# An antibody Fv against a polymer-forming cytoskeletal protein

The starting design is an antibody Fv whose loops sit across the strands and connecting loops of a polymer-forming cytoskeletal protein from Alphaproteobacteria. Every structure and every statement about binding here comes from computation, not experiment.

Target sequence: MATSETGKKLVVGKDICLSGEITACDTLVVEGQVEASLQGSRVFEVAECGDFKGNVEIEIAEIRGRFEGELVANSRLIIRRSGIATGNIRYRELEIEQGGRISGSVEVLPETGEGSPKESTEGT

Starting design: VH: EVQLLESGGGLEQPGGSLRLSCVVSGFTLSASRQNWVRQAPGKGLEWVAIIWGLSKVTYHADSVKGRFTISRDDSKNTLFLQMNNLRAEDTAVYYCTTEFYGRGGKRAVFWGQGTLVTVSS VL: DIVMTQSPLSLPVSPGEPASISCRSTQSLLVLGLNFVDWYLQKPGQSPQLLIYLGSYRASGVPDRFSGSGSGTYFTLKISRVEAEDFGVYYCVQTLHSEQTFGQGTKLEIK

Structure prediction before any mutation:
């Protein structure tokens, strides 16, 4: 049976606190407080009033509120003027607005197939 | 060079099981995402399953959920598809893929040669 | 599921002519400035190869005669001058949701 709903979206509303592990989620929107692991999702948004702590592996992230932890954005990381991202932050493309903050260990994701820096160019 | 070498296809009866393997050289699987994609004879492409890089989180198409399981053994750099309770409609060429991110973030996707699975009585 | 509908399903073309293939999704694939649609070519007897990702970016090694455009629910793959190696079946695929879905394919064939 086909449903009208395609994909799995979770919105953690303002004033809600959630902790644990989030699975089977294509899109997470954080307006409340979340301490969790979100792995293998396409879209991650932290709203201006939102606060997320934990580990995230996604395709695209937009941070308007606070993120702390480990973030891997495989395509794009967007930090808006009110956004703060702290921790181990890795991305391929970065867009950061004036006022946005990013700190900690901040790296552009390496090319795949290169492994450690000493192995990076010889695999092909 | 990156090579994906698939095996495990063959003829099976409905209700049977097969395990597909995809041995990868020249590329570390945990660095990216992998898929299984199938193509029934004379038909188009159909996505089957994905496994994410470091997290190893998996997703399966509804048509195979509960019957097929994608997995990866990072120590052997090998991707698997366990296929249980096979049906005639599972007959297809099965491809393994891995995403590749090159210089400047440009993408490619490497595909194996495909392995044929035939389900018939 | 997001349904991806391609048009035309068959496109006869002479070498040297331009070609255009469209793909429509049942819901928007645009999120935060990126369109979650990829384009593939499958030449006869070969595995598919990625041409365009995220709507408009050319994959590694893909010639600049291939371009992707469109946004939201409607996407187009264009070939400015078709060459002999371009004949085969073209597929679009949405990658926004975990369950990815391909279009039906467009066969580019010699007129």
């Amino acid at each position: 049976m086909a449903t009208s709903e395609t994909g799995k979206k979770l919105v953690v509303g303002k004033d809600i606190c959630l902790s644990g592990e989030i699975t089977a989620c294509d899109t997470l929107v954080v307006e409340g407080q979340v301490e969790a692991s979100l792995q293998g999702s396409r879209v991650f948004e932290v709203a201006e009033c939102g606060d997320f702590k934990g580990n995230v592996e996604i395709e695209i992230a937009e941070i308007r509120g606070r993120f702390e932890g480990e973030l891997v954005a495989n395509s794009r990381l967007i930090i808006r003027r009110s956004g703060i991202a702290t921790g181990n932050i890795r991305y391929r493309e970065l867009e950061i607005e004036q006022g946005g903050r990013i700190s900690g260990s901040v790296e552009v994701l390496p090319e795949t197939g290169e492994g450690s820096p000493k192995e990076s160019t010889e695999g092909t | 060079e990156v090579q994906l070498l698939e095996s495990g296809g063959g003829l099976e009866q409905p209700g049977g099981s097969l395990r597909l393997s995809c041995v990868v050289s020249g590329f570390t699987l945990s660095a990216s995402r992998q898929n299984w994609v199938r193509q029934a004879p004379g038909k188009g492409l159909e996505w089957v399953a994905i496994i994410w890089g470091l997290s190893k989180v998996t997703y399966h198409a509804d048509s195979v959920k509960g019957r097929f399981t994608i997995s990866r053994d990072d120590s052997k750099n090998t991707l698997f598809l366990q296929m249980n309770n096979l049906r005639a409609e599972d007959t297809a060429v099965y491809y393994c893929t891995t995403e590749f991110y090159g210089r400047g973030g440009k993408r490619a996707v490497f595909w194996g040669q495909g392995t044929l699975v035939t389900v018939s009585s | 599921d997001i349904v991806m509908t391609q048009s035309p399903l068959s496109l006869p073309v002479s070498p040297g002519e331009p070609a255009s293939i469209s793909c429509r999704s049942t819901q928007s694939l645009l999120v935060l400035g990126l369109n979650f649609v990829d384009w593939y070519l499958q030449k006869p007897g070969q595995s598919p190869q990625l041409l365009i990702y995220l709507g408009s970016y050319r994959a590694s090694g893909v010639p600049d005669r291939f371009s992707g455009s469109g946004s939201g629910t409607y996407f187009t793959l264009k070939i400015s001058r078709v060459e002999a190696e371009d004949f085969g079946v073209y597929y679009c695929v949405q990658t926004l949701h975990s369950e990815q879905t391909f279009g039906q394919g467009t066969k580019l064939e010699i007129k």

Numbering is sequential along each chain rather than by an antibody scheme. Binder residues are marked VH or VL, and unmarked residues belong to the target.

VH W52 lies over the target's G40, S41, R42, E57 and I58, with VH S55 hydrogen bonding to E57. VH R33 and VH R107 both form salt bridges with E59, while CDR-H1 and CDR-H3 meet the target's tail around T112. On the light-chain side, CDR-L1 covers a hydrophobic patch at V43 and I60, and CDR-L3 reaches D26 and the N-terminal segment.

## The light-chain loops at V43 and D26

The first mutant, VL V31->A/S98->N, is predicted to bind more tightly than the starting design. VL A31 still rests on V43 despite its smaller size. VL N98 keeps both the backbone and side-chain hydrogen bonds that serine makes to D26, and its longer amide also reaches the backbone of G40. That extra bond is a plausible source of the gain, though the two mutations cannot be judged separately. Both carry forward into the baseline, the best design so far, on which each new mutant is built.

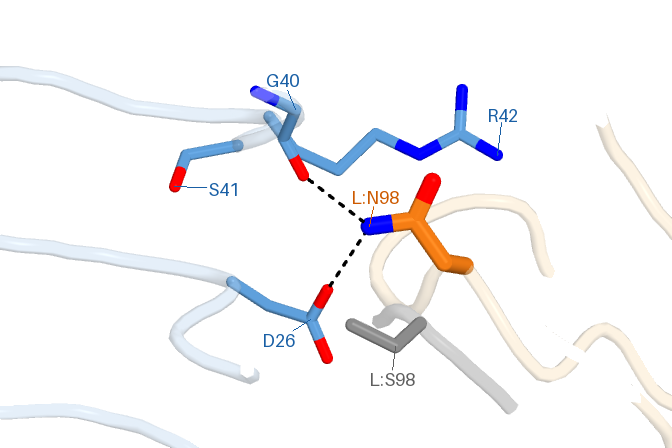
VL S98->N is shown with the old side chain in gray, the new one in orange, and target D26, G40, S41 and R42 in blue. The close-ups each come from a single predicted structure, whose polar contacts are dashed; the description keeps to bonds found in a majority of the models.

## The heavy chain around R92, E57 and R42

Adding VH S32->H/L54->I is expected to give a stronger binder. VH S32 has no persistent partner on the target, whereas histidine extends far enough to hydrogen bond with R92. VH I54 retains the leucine's backbone bond to E57, and in this model its side chain leans on E57 instead of V72. Either the new polar contact or the altered packing could be responsible, and both mutations join the baseline.

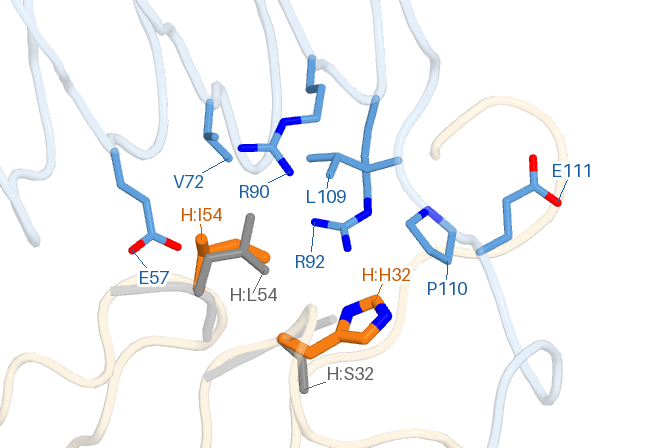
VH S32->H/L54->I is shown with target E57, V72, R90, R92 and L109 through E111.

With VH R33->N, the Fv is predicted to bind more tightly. The arginine pairs with E59, but doing so puts its positive charge close to R42. Asparagine gives up the salt bridge and only grazes R42. Nearby, VH T28 gains a backbone-to-backbone bond with T112, and VH H32 switches from R92 to the backbone of E111. The likely reading is that relief from repulsion, together with this rearrangement, is worth more than the ion pair. VH N33 is kept.

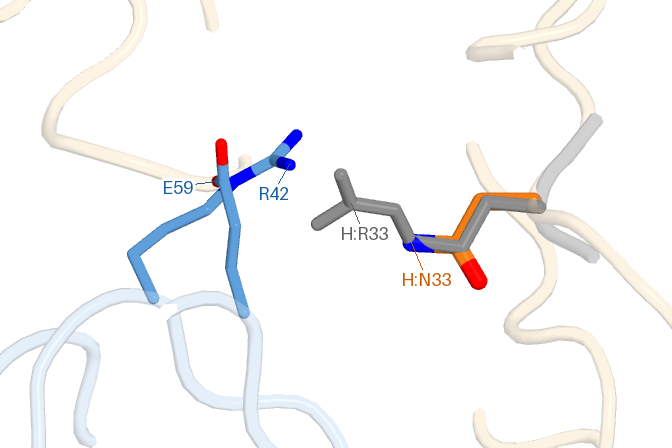
VH R33->N appears beside target R42 and E59.

## CDR-L3 and the base of CDR-H3

VL H97->Q leaves predicted binding about the same. Histidine lies against K8 and D26. Glutamine keeps the D26 contact and trades the K8 packing for a hydrogen bond to the G7 backbone, while its own backbone bonds to R42. The exchange appears to be roughly even, and the baseline retains histidine.

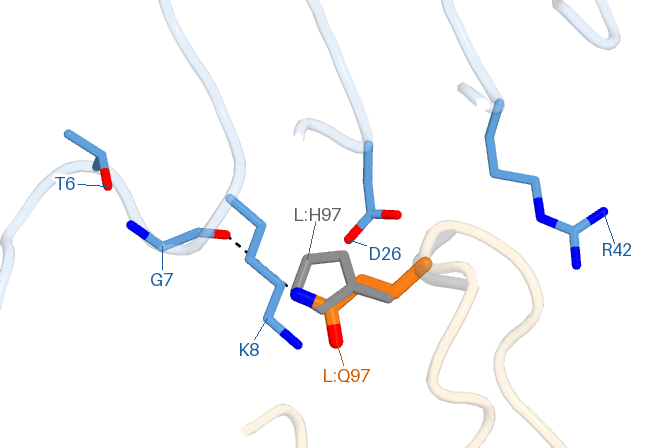
VL H97->Q is drawn with target T6, G7, K8, D26 and R42.

The charge reversal VH E99->R is expected to be neither a stronger nor a weaker binder. It replaces a salt bridge to R42 with a like charge near that arginine, which would ordinarily be costly. New contacts from VH A31 to T112 and from VH R107 to S75 may compensate, but the contacts do not really explain the tolerance. The mutation is not adopted.

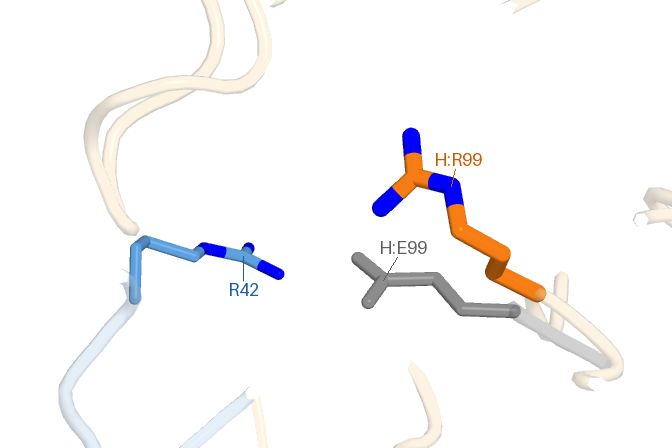
VH E99->R is shown next to target R42.

## CDR-H1 and CDR-L1

The mutant VH F27->H/VL A31->W is predicted to bind more weakly. VH F27 rests on T112, whereas histidine merely brushes G113, and the neighboring VH T28 loses its backbone bond to the tail. VL W31 spreads beyond V43 onto I60 and E62 and hydrogen bonds to E45, but VL L32 loses contact with V43 and E45. The tryptophan may simply be taking over its neighbor's surface while the hold on the tail loosens. Either site could account for the loss, and neither mutation is kept.

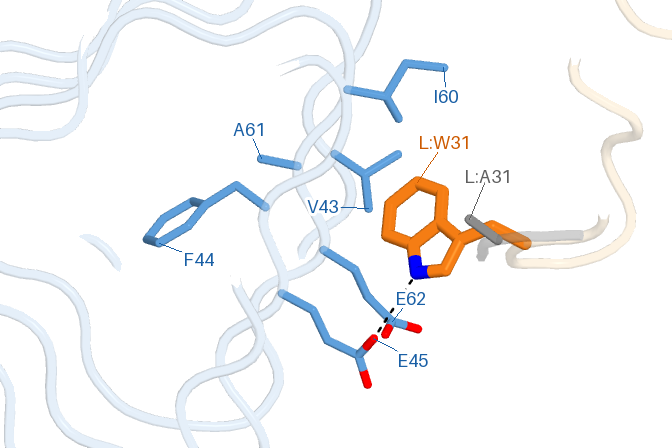
VL A31->W is shown against target V43, F44, E45, I60, A61 and E62.

## CDR-H2 over G40 and E57

VH S55->P is expected to make a weaker binder. Serine touches Q39 and hydrogen bonds to E57 through both its backbone and its hydroxyl. Proline still sits against these residues, but it has neither an amide hydrogen nor a hydroxyl to offer. The adjacent VH I54 also loses its bond to E57 and its contact with V72, which suggests that the disturbance spreads along the loop. Serine stays.

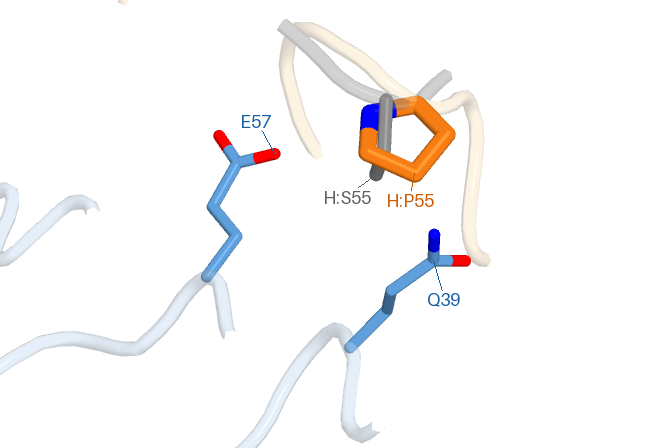
VH S55->P appears with target Q39 and E57.

For VH W52->N, the prediction is much weaker binding. The indole spans two stretches of the target, G40 through R42 and E57 through I58, while asparagine makes only glancing contact with G40, E57 and E59. The Fv shifts on the target, losing the salt bridge from VH E99 to R42 and the bond from VH Y59 to the Q39 backbone. The broad ring therefore seems to position the binder as well as bury surface, and the baseline keeps it.

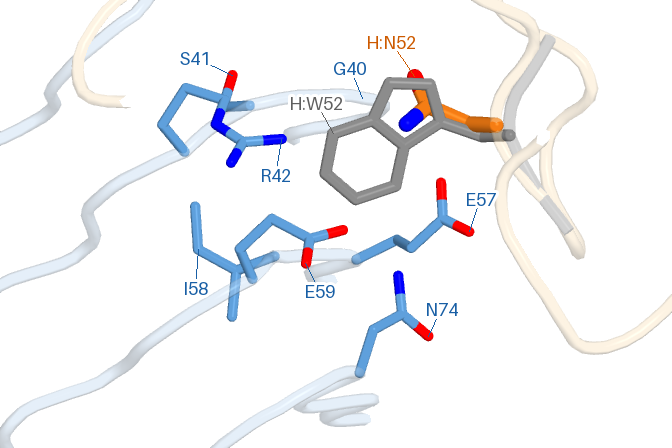
VH W52->N is drawn among target G40, S41, R42, E57, I58, E59 and N74.

## The tail and the surroundings of R42

VH F27->E/VL L96->D is predicted to bind far more weakly and is set aside. Glutamate still lies against T112, as phenylalanine does, but the bonds from VH T28 and VH H32 to the tail's backbone disappear. VL L96 lightly contacts D26, T27, R42 and V43, and aspartate keeps only a slight touch on D26 and R42. A carboxylate near D26 could be unfavorable, although this pair cannot distinguish that effect from the changes at the tail.

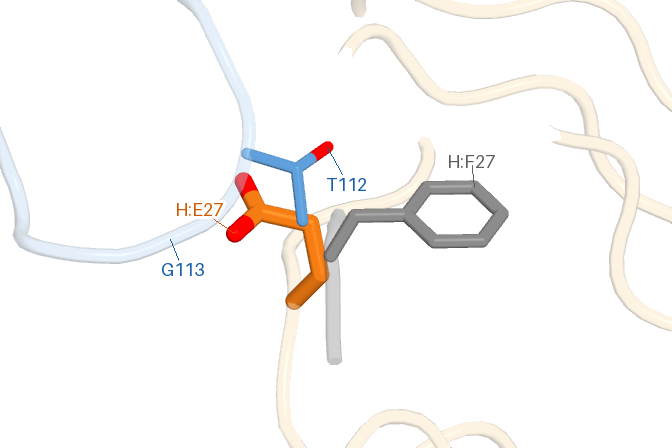
VH F27->E is shown beside target T112 and G113.

A much weaker binder is also expected from VH I50->E. Isoleucine scarcely meets R42, and glutamate forms a salt bridge with it. However, VH T28, VH H32 and VH Y59 lose their hydrogen bonds to the target backbone, and VH E99 now sits close to the like-charged E59. Stripping water from another acid here, and rearranging around it, probably costs more than the ion pair returns. The baseline is unchanged.

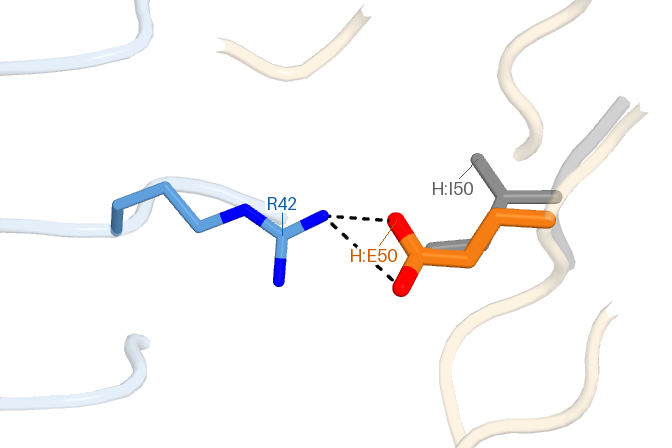
VH I50->E is drawn with target R42.

## CDR-H2 and CDR-H3 from Q39 to N74

VH V57->T is predicted to bind about as tightly as the baseline. Threonine has nearly the shape of valine, preserves the contact with Q39 and also touches G40, while VL H97 loses contact with K8. This position seems to accept either small branched side chain, and valine remains.

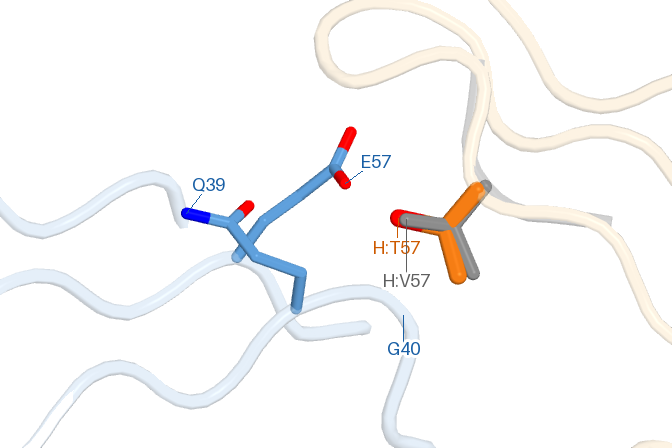
VH V57->T appears alongside target Q39, G40 and E57.

The pair VH S55->Q/Y101->F is expected to be a weaker binder. Glutamine lies against Q39 and E57 and keeps the backbone bond to E57, but does not reproduce serine's side-chain bond. Phenylalanine preserves the tyrosine's packing against E59, N74, S75 and R92 while losing its hydrogen bond to E59. Each mutation thus takes a hydroxyl away from a target carboxylate. That fits the proline result at VH S55, though the share of each loss is unknown, and neither mutation goes forward.

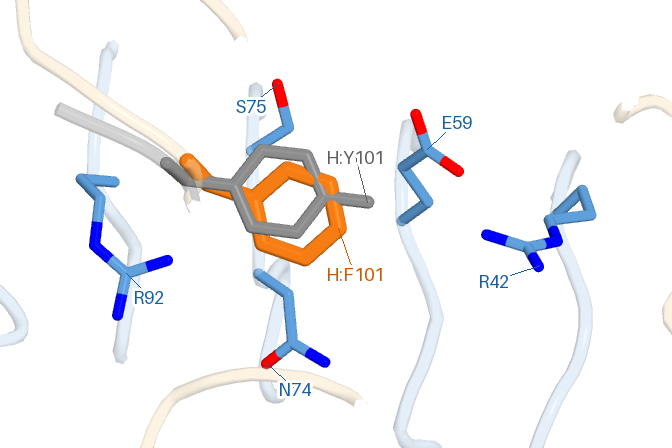
VH Y101->F is shown with target R42, E59, N74, S75 and R92.

With VH W52->T/G53->Y, the Fv is predicted to bind much more weakly. Threonine offers a hydrogen bond to E57 in place of the indole's broad coverage. Tyrosine reaches N74 and L109, where glycine only skims E57. The binder again changes position, and bonds to the backbones of Q39, E111 and T112 are lost. Given the earlier asparagine mutant, removing the tryptophan is the likely main cause, although replacing a flexible glycine could add strain. Both mutations are dropped.

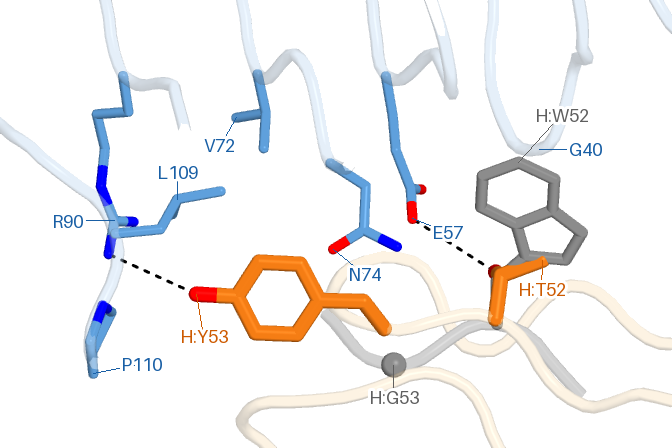
VH W52->T/G53->Y is drawn with target G40, E57, V72, N74, R90, L109 and P110.

## The light chain around V43

VL T95->Q/L96->V is expected to yield a weaker binder and is not retained. Both original residues contact the target only lightly. VL Q95 gains a backbone hydrogen bond to R42, while the shorter VL V96 no longer reaches T27 or V43. Across the interface, VH R107 loses its salt bridge to E59. An indirect effect on CDR-H3 is possible, but the local contacts offer no clear explanation.

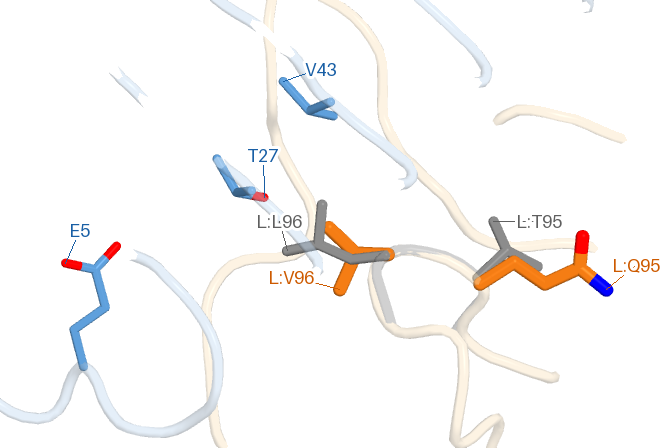
VL T95->Q/L96->V appears with target E5, T27 and V43.

VH S30->T/VL L32->D is predicted to bind far more weakly. Neither VH S30 nor its replacement makes a lasting contact with the target. VL L32, by contrast, lies across V43, E45, I60 and E62, and aspartate gives up that packing while bringing a negative charge up to both glutamates. This makes the light-chain mutation the more probable cause, though it is not tested alone. The baseline stands.

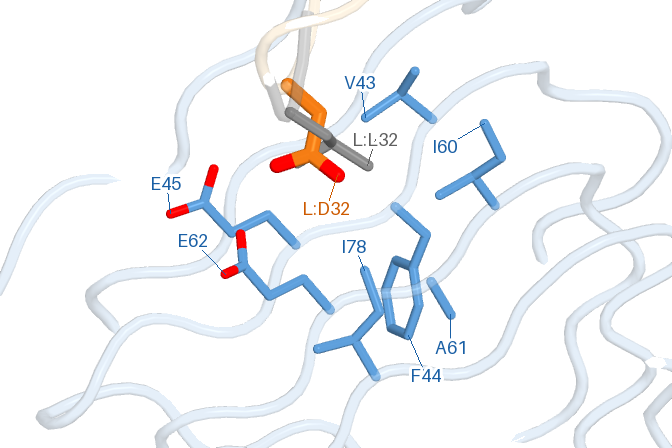
VL L32->D is shown against target V43, F44, E45, I60, A61, E62 and I78.

## The interface as a whole

The best design combines VH S32->H/R33->N/L54->I with VL V31->A/S98->N. It is predicted to bind much more tightly than the starting Fv, and its interface is modelled with confidence.

Final design: VH: EVQLLESGGGLEQPGGSLRLSCVVSGFTLSAHNQNWVRQAPGKGLEWVAIIWGISKVTYHADSVKGRFTISRDDSKNTLFLQMNNLRAEDTAVYYCTTEFYGRGGKRAVFWGQGTLVTVSS VL: DIVMTQSPLSLPVSPGEPASISCRSTQSLLALGLNFVDWYLQKPGQSPQLLIYLGSYRASGVPDRFSGSGSGTYFTLKISRVEAEDFGVYYCVQTLHNEQTFGQGTKLEIK

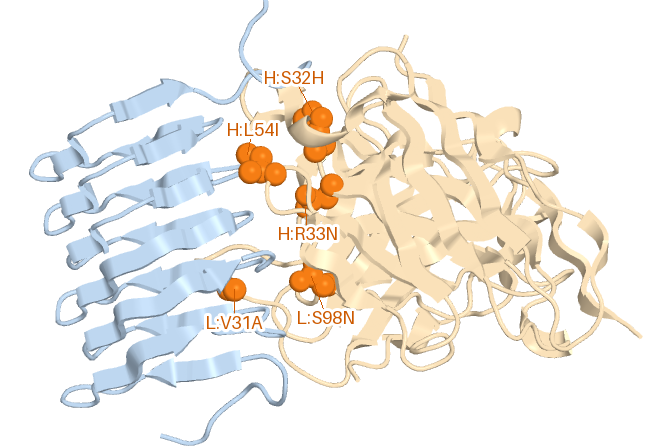
The whole final complex is shown with the target in pale blue, the binder in pale orange, and side chains that differ from the start as orange spheres.

Against this target, the predictions favor a broad aromatic anchor, VH W52, bridging the G40 and E57 segments, and a hydrophobic side chain, VL L32, on the V43 and I60 patch. Around these they favor uncharged hydrogen-bonding groups: the hydroxyls of VH S55 and VH Y101 at E57 and E59, the amide of VL N98 between D26 and G40, and VH H32 at the tail, where VH F27 supplies packing. A small residue suffices at VL A31. Apart from VH W52 and VH S55, these preferences rest on paired mutations and are less certain.

The predictions also favor neutral residues at VH N33 and VH I50, both near R42, even though a charged alternative makes a salt bridge at each. They leave some latitude at VH V57, VH E99 and VL H97. They argue against shrinking the tryptophan, putting proline where the backbone bonds to E57 and, probably, placing acids beside D26, E45 or E62. A new contact is expected to help only when it outweighs the packing and hydrogen bonds it displaces.